The target is an ASCH domain-containing protein from Vagococcus, and the sequence used here may be just one domain of it. Its binding site spans an acidic N-terminal helix, a neighbouring strand, and a patch of arginines and aromatic side chains. The binder is a nanobody, numbered sequentially along its chain rather than by an antibody scheme.

Target sequence: MTDVIDLWEDFRATSDKSLPLDFTLLQFGNTKEMANDLANLVMTGEKTATSSLVPFNDYRNRKVSEVGDCYLLMGGNKECLAFLQITKTETCSFASITPQFAKEEGDGTFERWLEIHQAYYGHQMTLLGESLQPETKLHCEWFNVIHDLRN

Starting nanobody: QVQLVETGGGLVQTGGSLRLSCKASGRTISRLPMGWFRQAPGKERDFVAKISWDGSSTTYADSVKGRFTISRDNASNMVYLLMNNLKPEDTAVYYCAAGFFIRIGDGLEVLYRYWGQGTQVTVSS

All structures and outcomes here are computed, with each effect inferred by comparing modelled interfaces rather than by measurement.

At the start, the binder's CDR3 loop runs along the target strand from Leu25 to Gln27, while its CDR1 loop lies by target Ile5, Glu9 and Asp22. Each mutant is built on, and compared with, the best design so far, called the parent.

What happens when p.Leu111Asn is combined with p.Tyr114Leu? Predicted binding is far weaker. In the parent's CDR3, Leu111 rests against target Leu25, while Tyr114 hydrogen-bonds to target Asp3 and lies against Asp3 and Ile5. Leucine cannot replace the tyrosine's hydroxyl, which may matter, but the mutant cannot be placed reliably on the target and neither substitution can be singled out. The parent stays.

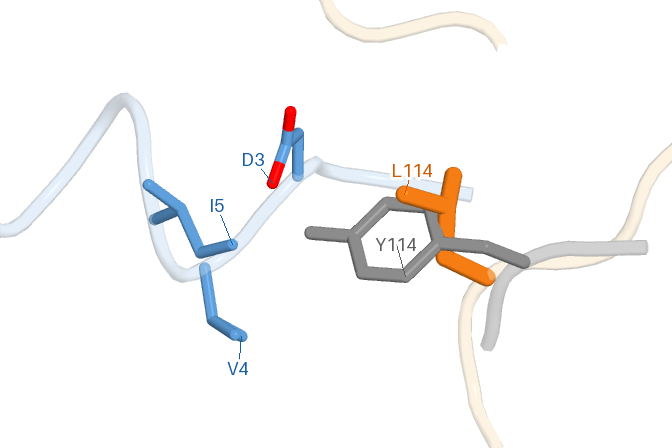
The p.Tyr114Leu substitution beside target Asp3, Val4 and Ile5, with the old side chain in gray, the new one in orange and target residues in blue. Only one of the repeated predictions is pictured each time, with dashes for its possible hydrogen bonds; the text counts only contacts that most of the models share.

How does CDR3 respond to p.Phe100Val, p.Arg103Pro and p.Asp106Glu? This mutant ranks far worse and yields no dependable model of the complex. The parent's Phe100 covers target Val4, Ile5, Phe23 and Leu25, and its Asp106 forms a salt bridge with target Arg62. Between them, Arg103 pairs its backbone with target Leu25 and Gln27, hydrogen-bonds to Ser65 and Tyr71, and forms a salt bridge with Glu141. Proline has neither a backbone NH nor a charged side chain, so it is a plausible cause, though the other substitutions may contribute.

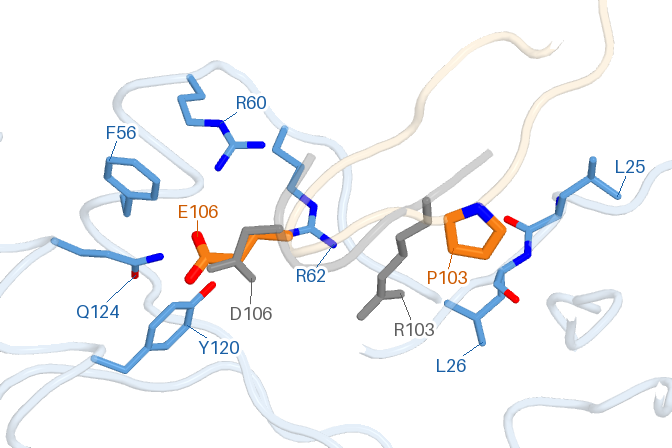
The p.Arg103Pro and p.Asp106Glu substitutions, laid onto the parent's pose near target Leu25, Leu26, Arg60, Arg62 and Tyr120.

What do p.Arg27Phe in CDR1 and p.Leu108Tyr in CDR3 do? The pair is expected to hurt. Binder Arg27 lies against target Ile5 and Glu9, whereas phenylalanine keeps only Ile5. Tyr108 reaches target Arg62, where leucine had no regular partner, but the salt bridge from binder Asp106 to that arginine disappears. A nonpolar ring may be a poor match for the acidic helix, although the rearrangement around Arg62 could also be responsible.

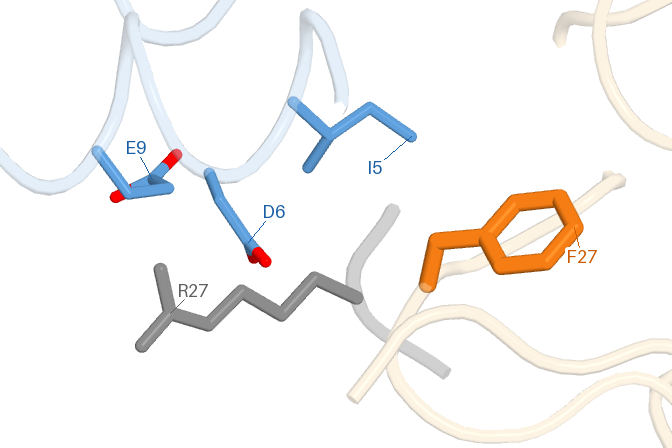
The p.Arg27Phe substitution next to target Ile5, Asp6 and Glu9.

What comes of p.Asp106Lys with p.Leu111Phe? The mutant is expected to be a weaker binder. Lys106 still touches target Tyr120 and finds the backbone of Ser51, but gives up the aspartate's salt bridge with Arg62 and its hydrogen bonds to Tyr120 and Gln124. Phe111 meets target Leu25 much as leucine did. Placing a positive charge near target Arg60 and Arg62 is a likely cost, though it is not tested alone.

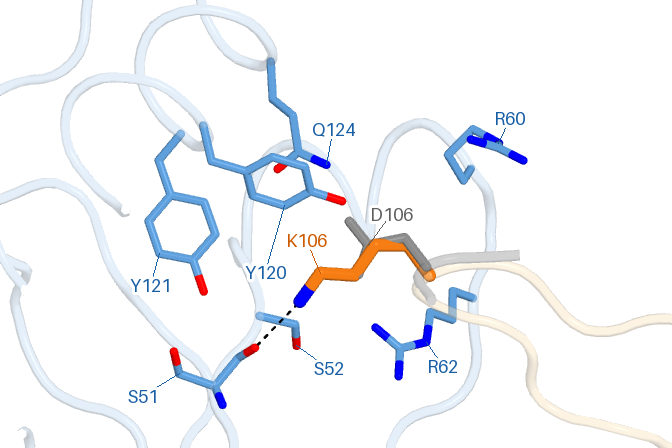
The p.Asp106Lys substitution among target Ser51, Arg60, Arg62, Tyr120 and Gln124.

How do the neighbouring substitutions p.Gly105Pro and p.Asp106Thr fare? Predicted binding is about the same, so the parent is kept. Pro105 loses the glycine's backbone hydrogen bond with target Gln27, but settles against Gly29 and Asn30 and gains a backbone hydrogen bond with Arg62. Of the aspartate's contacts, Thr106 retains only a backbone hydrogen bond with target Arg60. The gains may offset the losses, and the salt bridge at binder position 106 appears dispensable here.

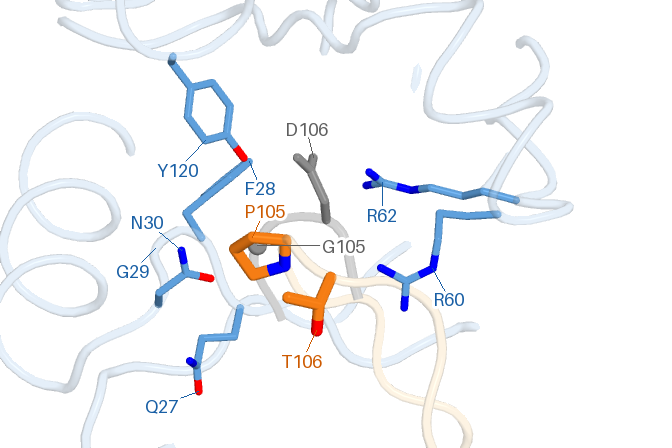
The p.Gly105Pro and p.Asp106Thr substitutions near target Gln27, Gly29, Asn30, Arg60 and Arg62.

What is the effect of p.Asp106Trp plus p.Arg113Met? The mutant ranks level with the parent and does not replace it. Trp106 exchanges the aspartate's polar bonds for broad contact with target Asn30, Phe56, Tyr120, His123 and Gln124. Met113 sits against target Val4, which arginine only grazed, and binder Gly105 gains a backbone hydrogen bond with target Gly29. There seems to be room here for a large ring, whose buried surface may compensate for the lost charge pairing.

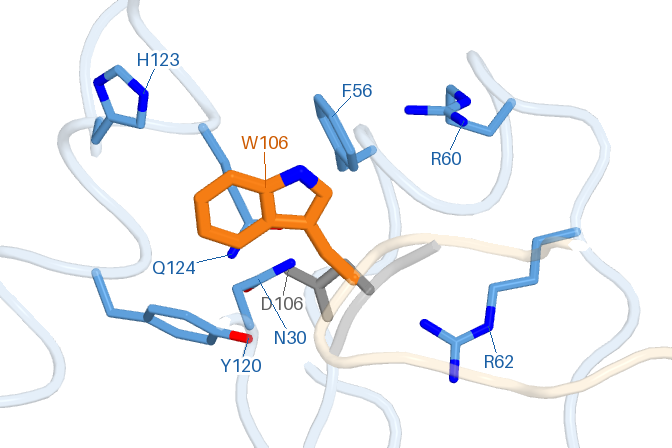
The p.Asp106Trp substitution with target Asn30, Phe56, Tyr120, His123 and Gln124.

What follows from shortening side chains through p.Arg27Gly and p.Ile102Val? Together they are predicted to weaken binding greatly. Gly27 has no lasting contact with the target helix, and Val102 keeps target Leu25 but no longer reaches Lys78. Binder Arg31 also switches its salt bridge from target Asp22 to Glu9. Removing the side chain at position 27 may unsettle CDR1, but the share due to the smaller valine is unknown.

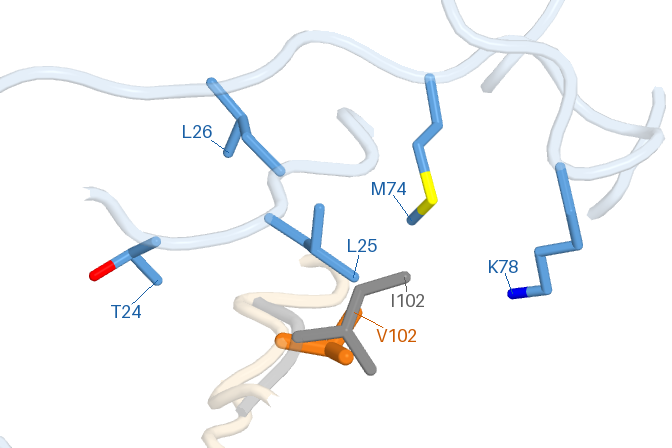
The p.Ile102Val substitution beside target Leu25, Met74 and Lys78.

Where does p.Arg31Leu with p.Gly105Ile leave the design? It ranks worse. Binder Arg31 touches target Leu21 and forms a salt bridge with Asp22, while leucine holds on to neither. Ile105 trades the backbone hydrogen bond with target Gln27 for contact with Asn30 and Tyr120, and binder Asp106 stops resting on that tyrosine. The proline mutant lost the same hydrogen bond without penalty, so the missing arginine or the bulk of isoleucine is a more likely explanation.

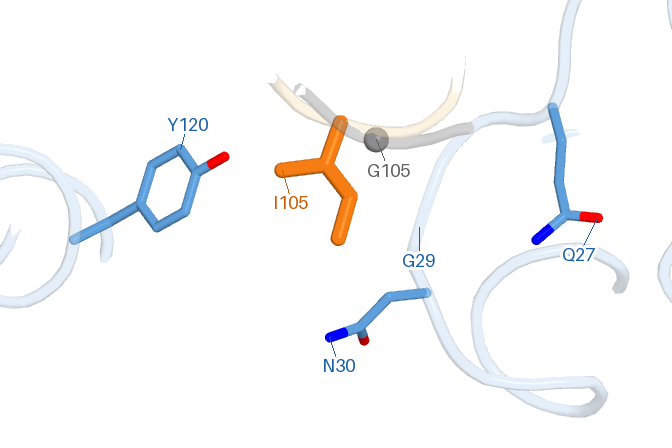
The p.Gly105Ile substitution near target Gln27, Gly29, Asn30 and Tyr120.

What about p.Phe100Leu and p.Ile104Leu in CDR3? Predicted binding is stronger, and this mutant becomes the parent. Leu100 keeps target Ile5 and Leu25 but lets go of Val4 and Phe23, and binder Arg113 now rests against Val4. Leu104 touches target Gln27 just as isoleucine did. The leucines may fit more comfortably along the strand, but some contacts elsewhere are lost, and the contacts alone do not explain the gain.

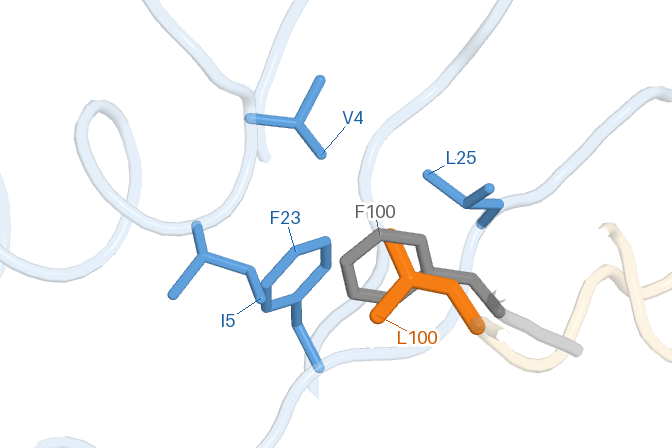
The p.Phe100Leu substitution among target Val4, Ile5, Phe23 and Leu25.

How does this parent take p.Arg27Asn and p.Asp106Thr? Predicted binding is essentially unchanged, and neither substitution is kept. Binder Arg27, which now forms salt bridges with target Asp6 and Glu9, gives way to an asparagine that hydrogen-bonds to Glu9. Thr106 only brushes its surroundings, including target Arg62, Tyr120 and Gln124, to which aspartate was bonded. A neutral hydrogen-bond donor may therefore suffice at position 27, and position 106 again appears tolerant.

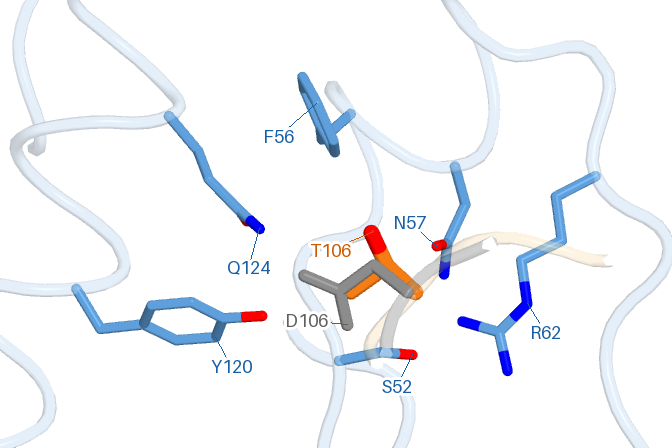
The p.Asp106Thr substitution near target Ser52, Phe56, Arg62, Tyr120 and Gln124.

What results from p.Ser52Asn, p.Phe101Leu and p.Leu111Glu? The combination is expected to help, and all three are carried forward. Binder position 52, in CDR2, has no consistent target contact with either side chain, and Leu101 preserves the phenylalanine's backbone hydrogen bond with target Leu25. The clearest change is at position 111, where a leucine that scarcely met target Leu25 becomes a glutamate forming a salt bridge with target Lys78. That charge pair is a reasonable explanation, although no mutant isolates it.

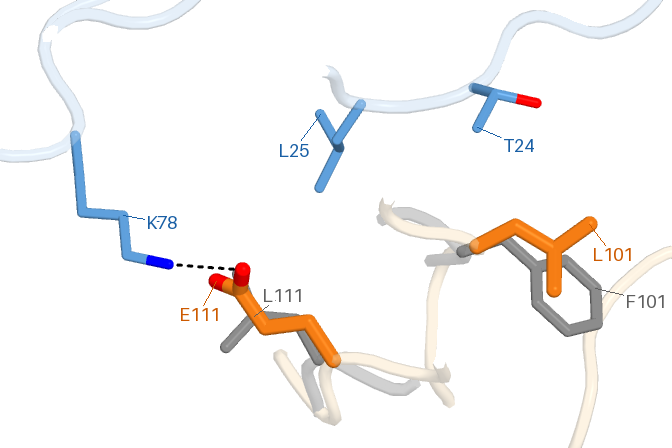
The p.Phe101Leu and p.Leu111Glu substitutions beside target Thr24, Leu25 and Lys78.

How do p.Leu100Tyr, p.Asp106Ala and p.Arg113Tyr act together? They are predicted to weaken binding. Tyr100 adds target Val4 to the leucine's contacts, while Tyr113 keeps target Leu25 and swaps Val4 for Met1. Ala106 touches target Phe56 and makes a backbone hydrogen bond with Arg62, but loses the hydrogen bonds to Tyr120 and Gln124. Elsewhere, binder Ile102 leaves target Met74, Gly105 loses its bond with target Gln27, and Tyr114 leaves target Ile5. The added rings may nudge CDR3 out of place, but the cause remains uncertain.

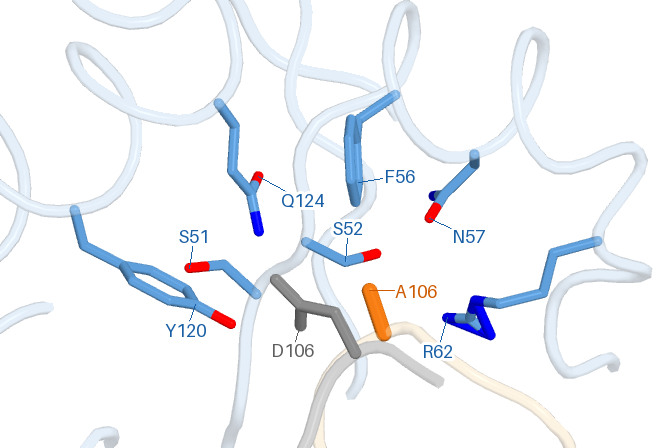
The p.Asp106Ala substitution with target Phe56, Arg62, Tyr120 and Gln124.

What if p.Arg27Asp, p.Arg31Ser and p.Arg113Gly are made at once? The mutant is expected to be a much weaker binder, and its position on the target is unresolved. In the parent, Arg27 forms salt bridges with target Asp6 and Glu9, Arg31 pairs with target Asp22, and Arg113 lies over target Val4 and Leu25. Stripping away these positive charges and adding a negative one probably works against binding to so acidic a surface.

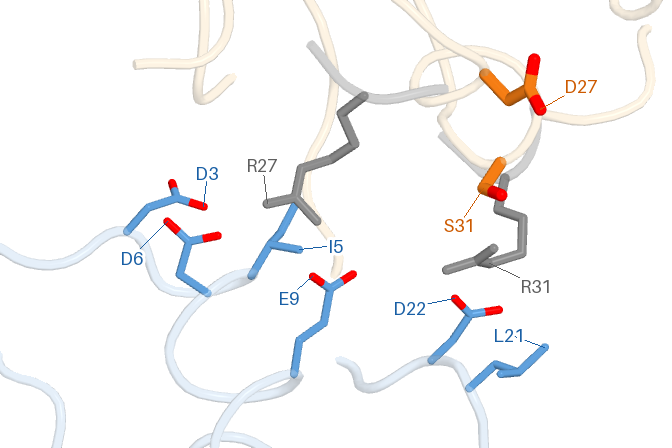
The p.Arg27Asp and p.Arg31Ser substitutions, laid onto the parent's pose near target Asp6, Glu9, Leu21 and Asp22.

What do p.Thr28Ala and p.Ile29Val do in CDR1? This mutant ranks better and is the new parent. Neither original residue engages the target consistently, and afterwards Ala28 merely skims target Ile5 and Glu9 while Val29 stays clear. Other binder residues gain partners, however: Arg27 forms a salt bridge with target Asp10, Leu32 meets target Ile5, and Asp106 pairs with target Arg60. Binder Arg113 loses target Val4. The benefit seems indirect, perhaps because smaller side chains let CDR1 settle against the helix.

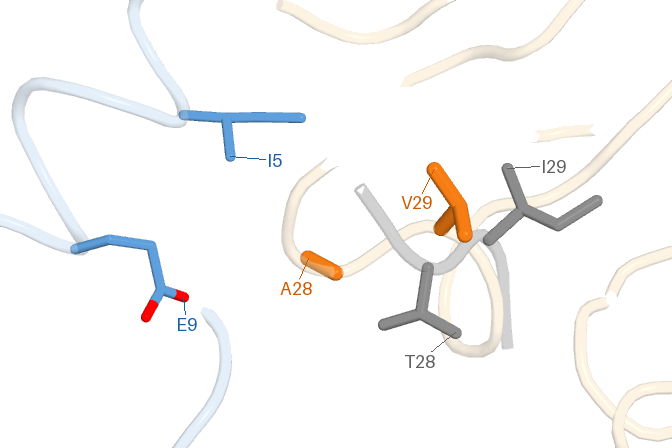
The p.Thr28Ala and p.Ile29Val substitutions near target Ile5 and Glu9, with the previous binder laid onto the new pose.

What happens with p.Arg31Tyr, p.Arg103Thr and p.Glu111Gln? Predicted binding is much weaker, so the parent stands. Tyr31 keeps target Leu21 but loses the arginine's salt bridges with Glu9 and Asp22. Thr103 retains backbone pairing with target Leu25 and Gln27 and contact with Leu26, yet cannot reach Ser65, Tyr71 or Glu141. Gln111 only grazes target Lys78. Each substitution removes a charge pair, and their joint effect suggests that backbone pairing cannot make up for these losses.

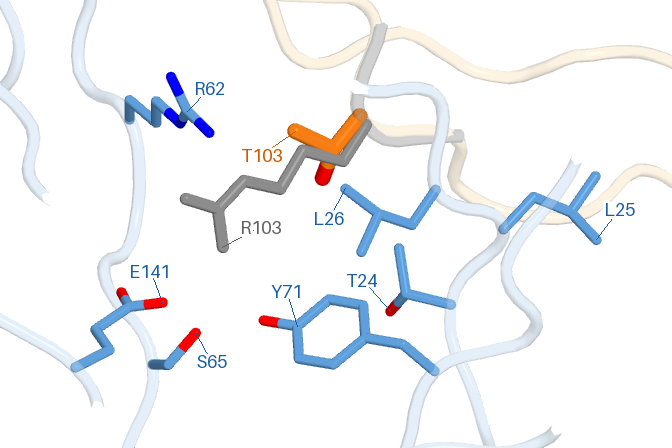
The p.Arg103Thr substitution among target Leu25, Leu26, Ser65, Tyr71 and Glu141.

The best design overall carries p.Thr28Ala, p.Ile29Val, p.Ser52Asn, p.Phe100Leu, p.Phe101Leu, p.Ile104Leu and p.Leu111Glu. It is expected to be a far stronger binder than the starting nanobody, and its interface is modelled with confidence.

Final nanobody: QVQLVETGGGLVQTGGSLRLSCKASGRAVSRLPMGWFRQAPGKERDFVAKINWDGSSTTYADSVKGRFTISRDNASNMVYLLMNNLKPEDTAVYYCAAGLLIRLGDGLEVEYRYWGQGTQVTVSS

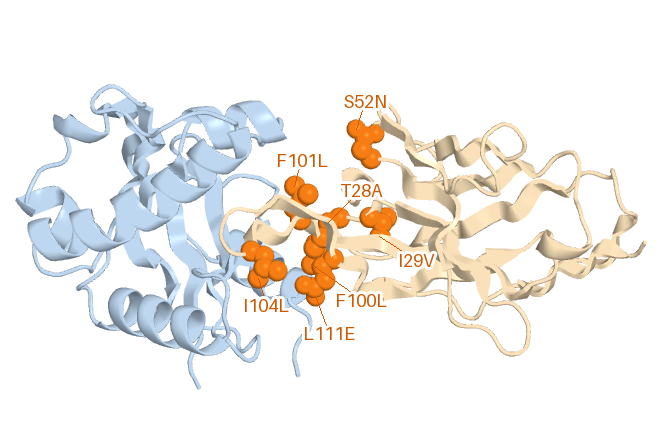
The whole final complex, with the target in pale blue, the binder in pale orange and the side chains that differ from the start as orange spheres.

For this target, the predictions favor a CDR3 whose backbone pairs with the strand at target Leu25 and Gln27, with binder Arg103 reaching on to target Ser65, Tyr71 and Glu141. Around that anchor they favor leucines at binder positions 100, 101 and 104, isoleucine at 102, a glutamate at 111 facing target Lys78, and Tyr114 against target Asp3 and Ile5. In CDR1 they favor Arg31 and an arginine or asparagine at 27 to meet the target's acidic residues, with small side chains at 28 and 29. Binder position 106 is more permissive: aspartate suits the nearby target arginines, but mutants with threonine or tryptophan rank about as well.

The predictions argue against replacing binder Arg31 or Arg103, against glycine, phenylalanine or aspartate at 27, and against lysine at 106. Because every mutant combines substitutions, these preferences are inferences about individual positions rather than isolated effects.